Side-chain replacements in a minibinder against an Aeromonas spore coat protein U domain-containing protein

The target was a spore coat protein U domain-containing protein from Aeromonas, possibly a single domain of it: MQILLLGAGPHHDIAVSGNLITIGGLTVDCQAEQRQEQTTISLYQTGAGISTSGPGAFVATVVIPPQQWPAASEQSNEDKPVALEPLPLNPDTVTLTLWPK

The binder began as this sequence: SLSFRERLRLRVEKIAEEYARKAGFEPEDEELLIEALIIFAMAYAAINVPEDAEIVDEGEIEALAREFAELLAEELIEGFRGWPEYKRALQQ

In silico complex, binder last:
Amino acid sequence: MQILLLGAGPHHDIAVSGNLITIGGLTVDCQAEQRQEQTTISLYQTGAGISTSGPGAFVATVVIPPQQWPAASEQSNEDKPVALEPLPLNPDTVTLTLWPK
Amino acid sequence: SLSFRERLRLRVEKIAEEYARKAGFEPEDEELLIEALIIFAMAYAAINVPEDAEIVDEGEIEALAREFAELLAEELIEGFRGWPEYKRALQQ
Repeated sequence: MQILLLGAGPHHDIAVSGNLITIGGLTVDCQAEQRQEQTTISLYQTGAGISTSGPGAFVATVVIPPQQWPAASEQSNEDKPVALEPLPLNPDTVTLTLWPK
Repeated sequence: SLSFRERLRLRVEKIAEEYARKAGFEPEDEELLIEALIIFAMAYAAINVPEDAEIVDEGEIEALAREFAELLAEELIEGFRGWPEYKRALQQ
């Protein structure tokens, strides 16, 4: 995961495990949030704590690339249709930007 | 001689400065917002432009820079409006 720091800091403490980002007890599952188009998730410091919606001060911004799909097969010799699922999200393609406190 | 990506970044910088300046923040906050707009635009470019792309046409570079800089500009600026309030709260 590409981690970028805005400004001099300090920045919020984070935990990253594969496609999971945890900040202030809130966990973002980047695989689950991935869509057909690029997805941006902003986390805000609000009066009630860290939230996925504003208003508030930015804590973190997560940019998740579009879903990637396996190459289409020209033939299927099986009785069952080929299931169309997106490829697993590569965490190295996700950008996590941290805003200063 | 500047590469395509270096020329793209320079145009993104100019557009980001224009957006941040119009928003009316204090200079210190404006500087942070400019940095953020550039970082997001260039992160988008890294995902959406092929690694080996070598675009030389200045009109095409300008169009790409504007597209990338404008993608999140409105949303980012509106979210950033809470920043001065958050900093003021910390002084209490």

All structures and binding effects described here came from computational prediction, and none was measured.

The first mutant carried Leu32Ser, in the binder's second helix, where leucine had rested against the target's Leu6, Trp99 and Pro100. The replacement was predicted to be damaging, and the parent sequence stayed as it was. No reliable binding arrangement emerged, perhaps because a small, polar serine could not cover those hydrophobic side chains.

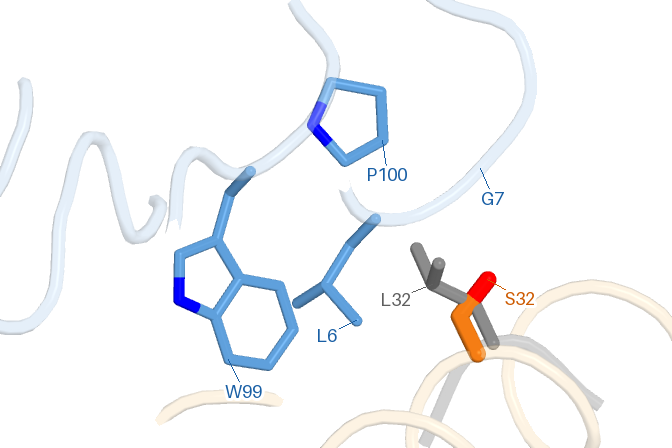
Leu32Ser is overlaid on the parent's pose, with the old side chain gray, the new one orange, and target Leu6, Trp99 and Pro100 blue. Only one of the repeated predictions is pictured each time, with dashes for its possible hydrogen bonds; only those that persist from model to model count as bonds in the text.

In the binder's third helix, Trp83Asp replaced a tryptophan that lay against target Ala57 and Pro100. This too was predicted to be damaging and was set aside. The mutant could not be placed with confidence. A short, charged side chain was probably a poor substitute for a broad ring on a nonpolar surface.

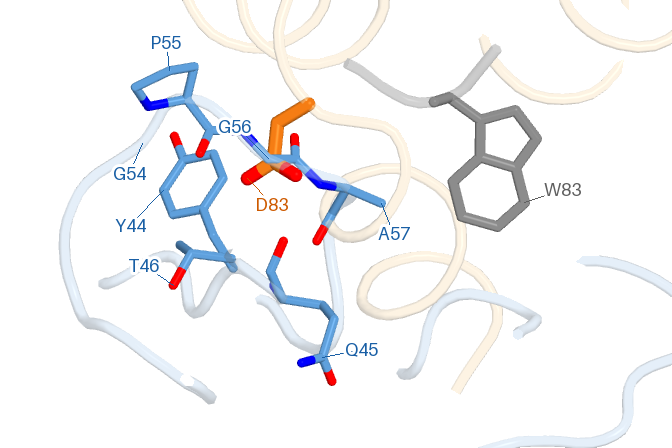
Trp83Asp is overlaid on the parent's pose near target Pro55, Gly56 and Ala57.

Trp83Phe exchanged the same tryptophan, the partner of target Ala57 and Pro100, for a single aromatic ring. The predicted effect was damaging, so tryptophan remained. With no dependable pose, the contacts offered no explanation, but aromatic character alone seemed insufficient here.

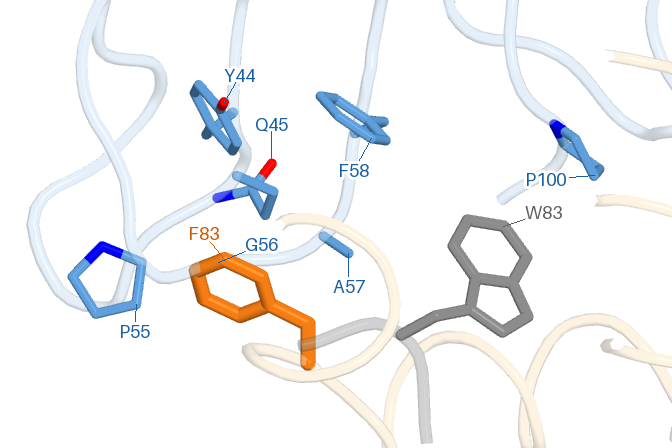
Trp83Phe is overlaid on the parent's pose beside target Ala57, Phe58 and Pro100.

Next came Ala43Ile, in the second helix, where alanine had only grazed target Thr95. It was predicted to be strongly advantageous, and this mutant became the parent sequence. Isoleucine packed against target Leu4, Val63 and Thr95, while the binder's neighbouring Tyr44 gained contact with Val63. The larger, branched side chain probably filled a hydrophobic space that alanine had left empty.

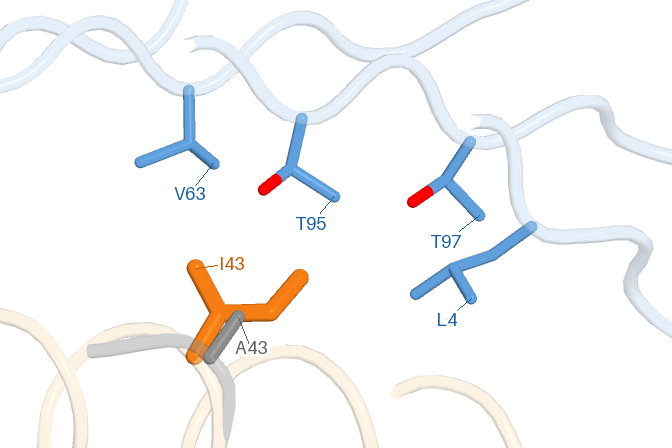
Ala43Ile is shown with target Leu4, Val63 and Thr95.

One helical turn away, Ile39Thr changed a residue that leaned on target Leu6. Predicted to be advantageous, it was carried into the parent sequence. Threonine touched the same leucine, so the contacts did not explain the gain. Possibly a smaller, partly polar side chain fitted this spot more comfortably.

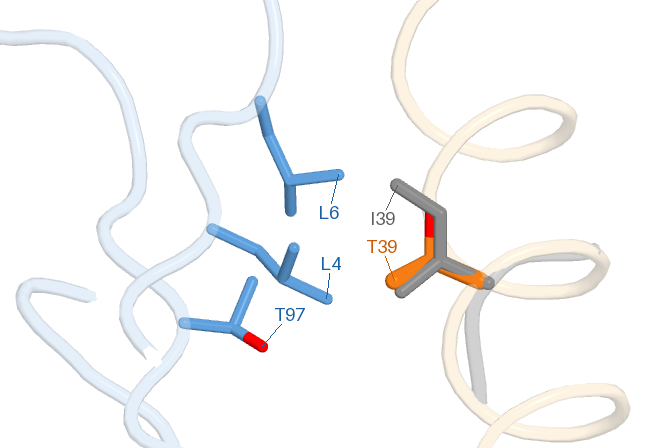
Ile39Thr appears with target Leu4, Leu6 and Thr97.

Trp83Tyr put a phenol ring in place of the indole that met target Ala57 and Pro100. The prediction was severely damaging, and the parent sequence stood. Tyrosine only brushed target Gly56 and Ala57. Binder Leu32 also lost target Leu6, and binder Tyr86 lost target Gln45 and Thr46, suggesting that tryptophan helped seat a wider stretch of the interface.

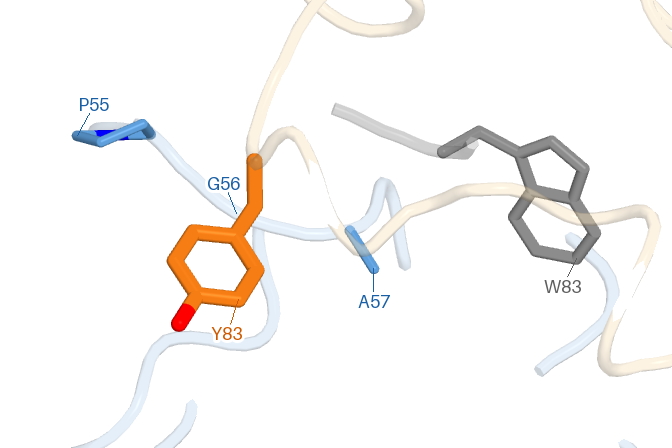
Trp83Tyr is shown near target Pro55, Gly56 and Ala57, with the parent overlaid on the mutant's pose.

Leu76His altered a third-helix leucine that sat against target Phe58 and Trp99. It was predicted to be damaging and was not kept. Histidine touched Phe58 and Thr61 of the target but no longer Trp99, and binder Leu72 parted from target Thr40. A polar ring probably suited this aromatic patch less well than leucine did.

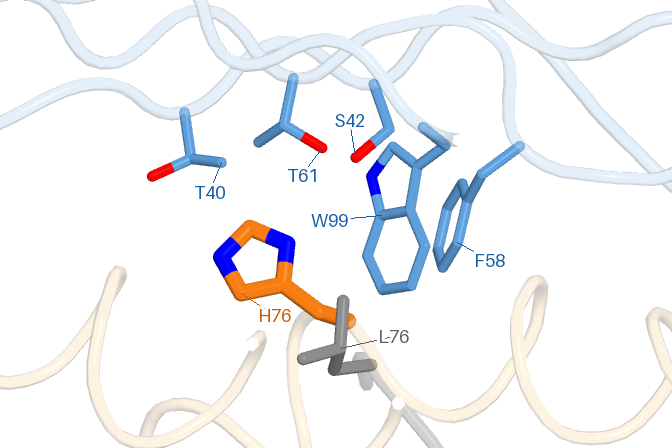
Leu76His is shown among target Thr40, Phe58, Thr61 and Trp99.

With Ile43Gln, an amide replaced the hydrocarbon that contacted target Leu4, Val63 and Thr95. This was predicted to be highly damaging, and isoleucine stayed. Glutamine kept Val63 and Thr95, even hydrogen bonding to the latter, but gave up Leu4. Binder Tyr44 lost its packing on target Val63 and its hydrogen bond to target Thr40, and binder Asn48 lost its bond to target Gln38. The new hydrogen bond apparently could not repay the lost hydrophobic fit and the disturbance nearby.

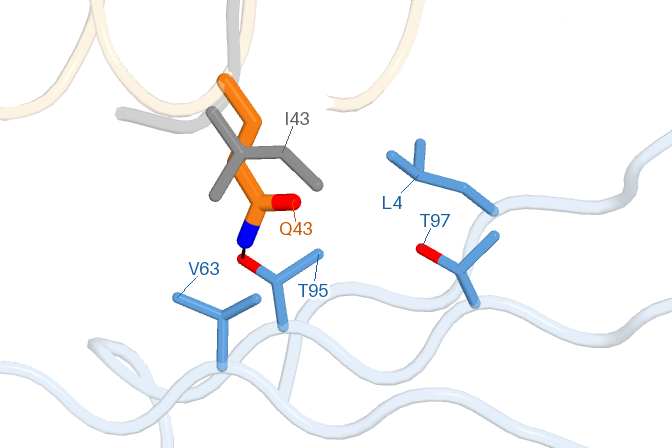
Ile43Gln appears beside target Leu4, Val63 and Thr95.

Leu76Lys introduced a positive charge where leucine had met target Phe58 and Trp99. The mutant was dropped, its predicted effect being strongly damaging. No trustworthy pose was found. Burying a charge is costly, and together with the histidine result, this suggested a need for a nonpolar side chain.

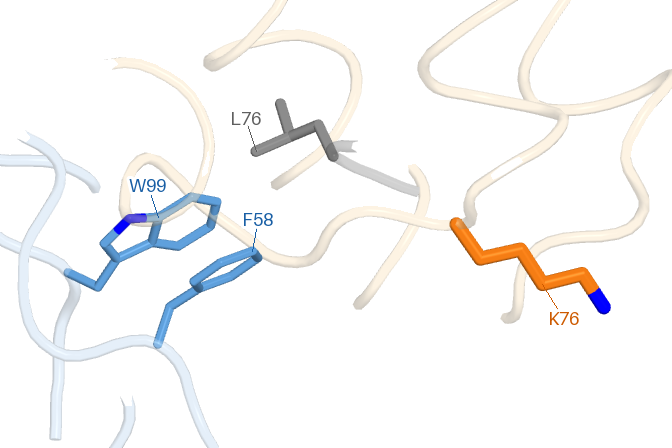
Leu76Lys is overlaid on the parent's pose with target Phe58 and Trp99.

In the second helix, Phe40Ile replaced a ring that lay across target Thr61, Thr97 and Trp99. It was predicted to be very damaging, so phenylalanine was retained. The binding geometry was uncertain, but isoleucine, shorter and branched near the backbone, may have lacked the reach or shape for these target strands.

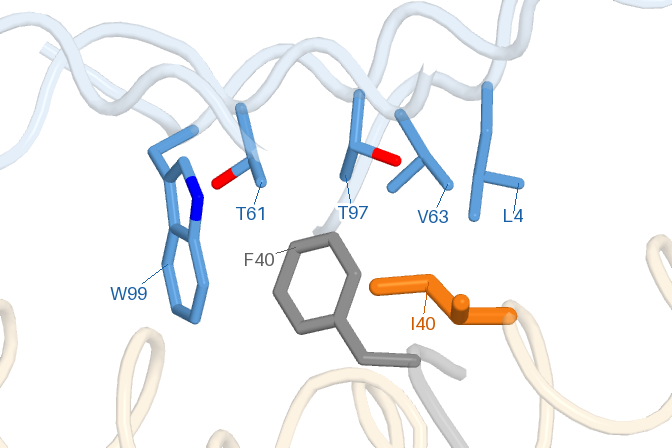
Phe40Ile is shown with target Thr61, Thr97 and Trp99.

Lys87His, toward the end of the third helix, changed a lysine that had no lasting contact with the target. The replacement was predicted to be advantageous and joined the parent sequence. Histidine hydrogen bonded to the backbone of target Lys101. Binder Tyr86 traded target Gln45 for Pro55, and binder Leu90 took up Gln45. Both the bond and the repacking may have contributed.

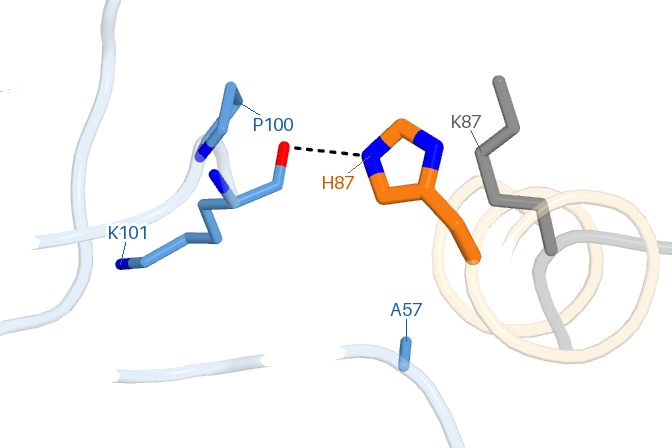
Lys87His appears with target Ala57, Pro100 and Lys101.

Gly79Ile added a side chain in the third helix, where glycine had just skimmed target Tyr44, Gly56 and Phe58. Predicted to be severely damaging, it went no further. Isoleucine found no steady partner, and the binder shifted, separating its Ala36, Leu72 and Leu76 from target Leu6, Thr40 and Phe58, respectively. The helix probably passed too close to the target to admit that bulk.

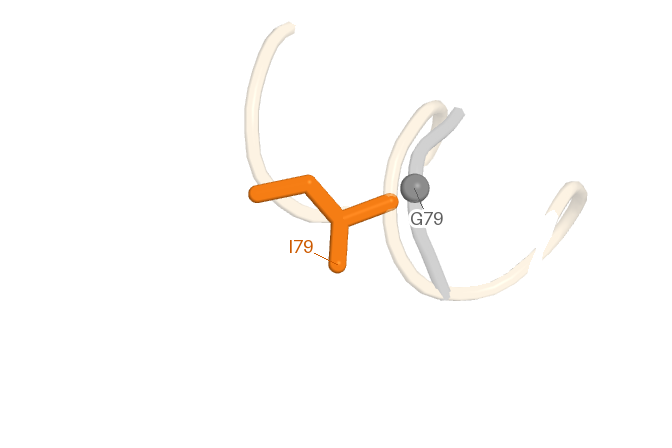
Gly79Ile is shown with the parent overlaid on the mutant's pose and no target residue close enough to draw.

His87Ser shortened the residue that bonded to the backbone of target Lys101. The change was predicted to be strongly damaging, and histidine was kept. The complex could not be modelled reliably. Serine may have been too short to make the bond, although that was an incomplete explanation, since the earlier lysine had not made it either.

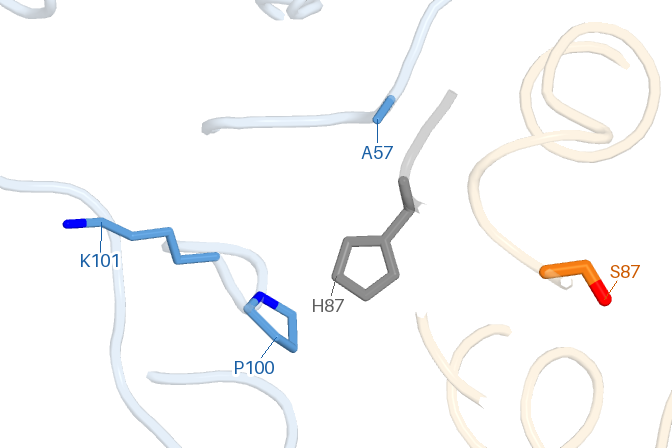
His87Ser is overlaid on the parent's pose near target Ala57, Pro100 and Lys101.

Gly79Trp placed the largest side chain where glycine had lightly touched target Tyr44, Gly56 and Phe58. A highly damaging prediction left the parent sequence unchanged. No convincing pose emerged. Despite the aromatic partners nearby, there was probably no room for an indole.

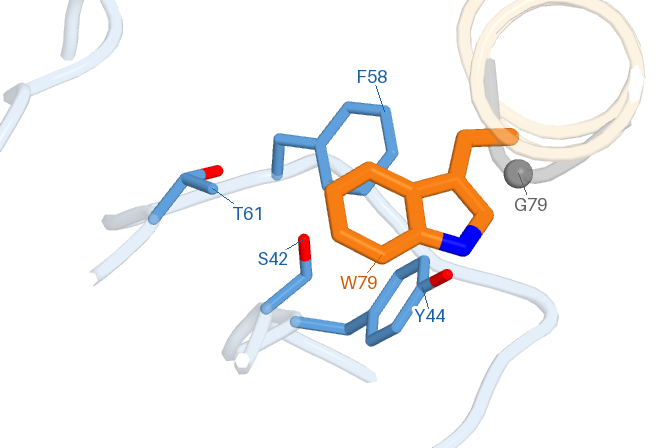
Gly79Trp is overlaid on the parent's pose beside target Tyr44, Phe58 and Thr61.

Trp83Tyr was then made in the parent sequence containing His87, where tryptophan contacted target Ala57, Phe58, Trp99 and Pro100. Here it was predicted to be damaging and was not adopted. Tyrosine again made only glancing contact with target Gly56 and Ala57. Like the aspartate and phenylalanine results, this pointed to a need for the full breadth of tryptophan.

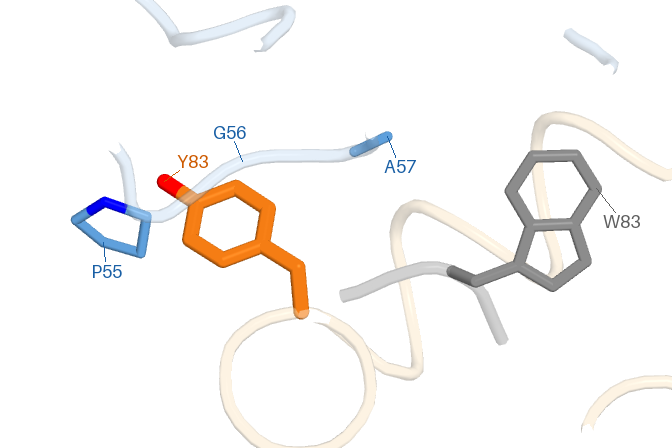
Trp83Tyr appears near target Pro55, Gly56 and Ala57, with the parent overlaid on the mutant's pose.

Gly79Met put a flexible chain on the residue that skirted target Tyr44, Gly56 and Phe58. It was predicted to be very damaging, and glycine remained. Methionine did pack against Tyr44 and Phe58, but binder Leu72, Trp83 and Tyr86 lost target Thr40, Trp99 and Thr46, respectively. Even flexible bulk seemed to gain local contact at the expense of the surrounding fit.

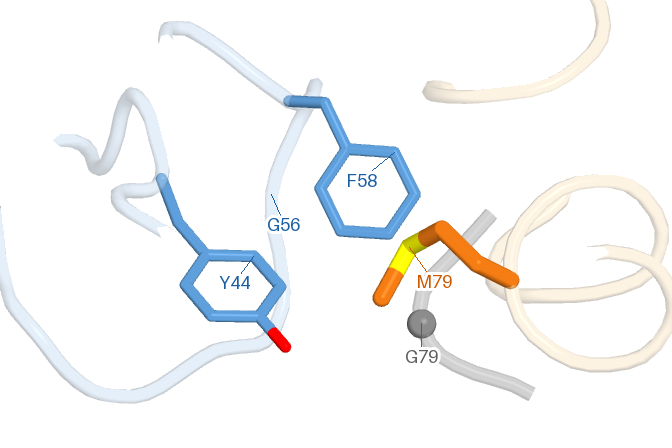
Gly79Met is shown with target Tyr44, Gly56 and Phe58.

Tyr86Leu replaced a third-helix ring that rested on the target's loop residues Thr46, Pro55, Gly56 and Ala57. The computed effect was strongly damaging, so tyrosine stayed. Leucine managed only a faint contact with Ala57, probably because it lacked the length and flat face to span this surface.

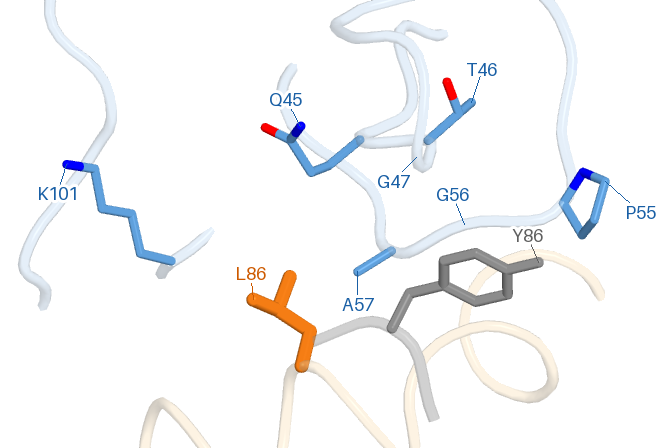
Tyr86Leu appears among target Thr46, Pro55, Gly56 and Ala57.

Back in the second helix, Thr39Leu enlarged the residue touching target Leu6. This was predicted to be damaging and was left behind. Leucine reached target Leu4 and Thr97 as well as Leu6, so broader contact did not account for the outcome. Threonine had now outperformed both isoleucine and leucine, suggesting a preference for smaller size or some polarity.

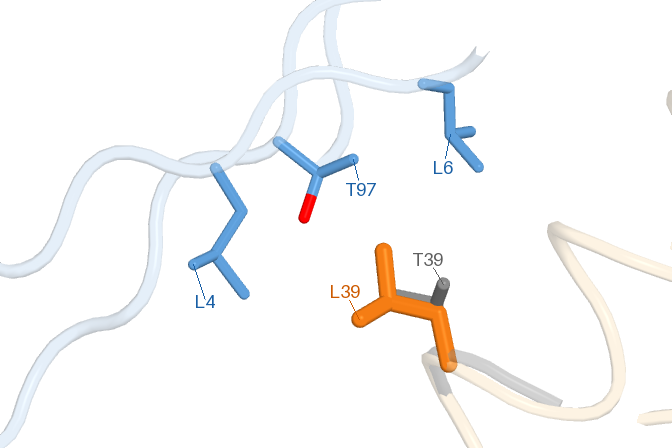
Thr39Leu is shown beside target Leu4, Leu6 and Thr97.

Phe40Met substituted an unbranched chain for the ring on target Thr61, Thr97 and Trp99. It was predicted to be tolerated, with essentially no change, and the parent sequence kept phenylalanine. Methionine held both threonines, although neither it nor binder Leu76 now touched Trp99. Its length and flexibility may have allowed a fit that isoleucine could not achieve.

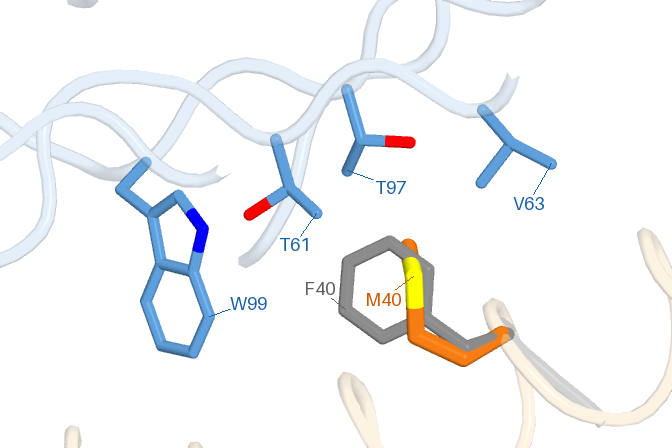
Phe40Met appears with target Thr61, Thr97 and Trp99.

The best design overall carried Ala43Ile + Ile39Thr + Lys87His, together predicted to be strongly advantageous over the start. Its confidently modelled interface ran along the binder's second and third helices, and its sequence was: SLSFRERLRLRVEKIAEEYARKAGFEPEDEELLIEALITFAMIYAAINVPEDAEIVDEGEIEALAREFAELLAEELIEGFRGWPEYHRALQQ

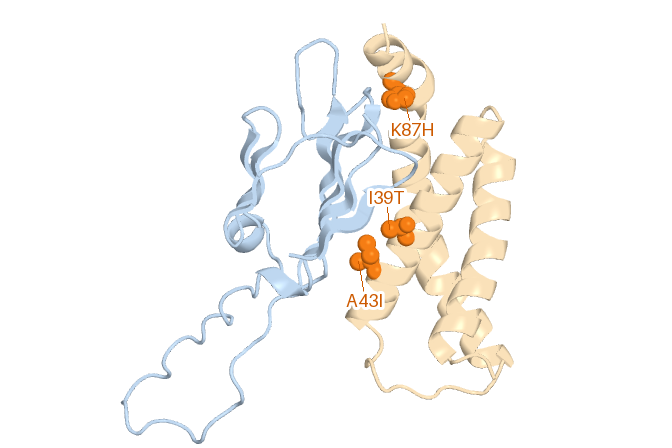
The whole final complex is shown with the target pale blue, the binder pale orange and the side chains that differ from the start as orange spheres.

What the predictions favored for this target was well-fitted hydrophobic cover for its strands and for the region around its Trp99. On the binder, that meant isoleucine at position 43 against target Leu4, Val63 and Thr95, leucine at 32 against target Leu6, Trp99 and Pro100, and leucine at 76 against target Phe58 and Trp99. Binder position 40 took a long nonpolar side chain, either phenylalanine or methionine, while 39 did best with the smaller threonine. Toward the target's loops, the predictions favored the binder's large rings at Trp83 and Tyr86, with His87 bonding to the backbone of target Lys101.

They disfavored polar or charged replacements at binder positions 32, 43 and 76, isoleucine at 40, larger hydrophobic residues at 39, and smaller side chains at 83, 86 and 87. At binder position 79, glycine was far preferable to every bulky residue tried, and even the one that gained local contacts did so while losing others across the interface.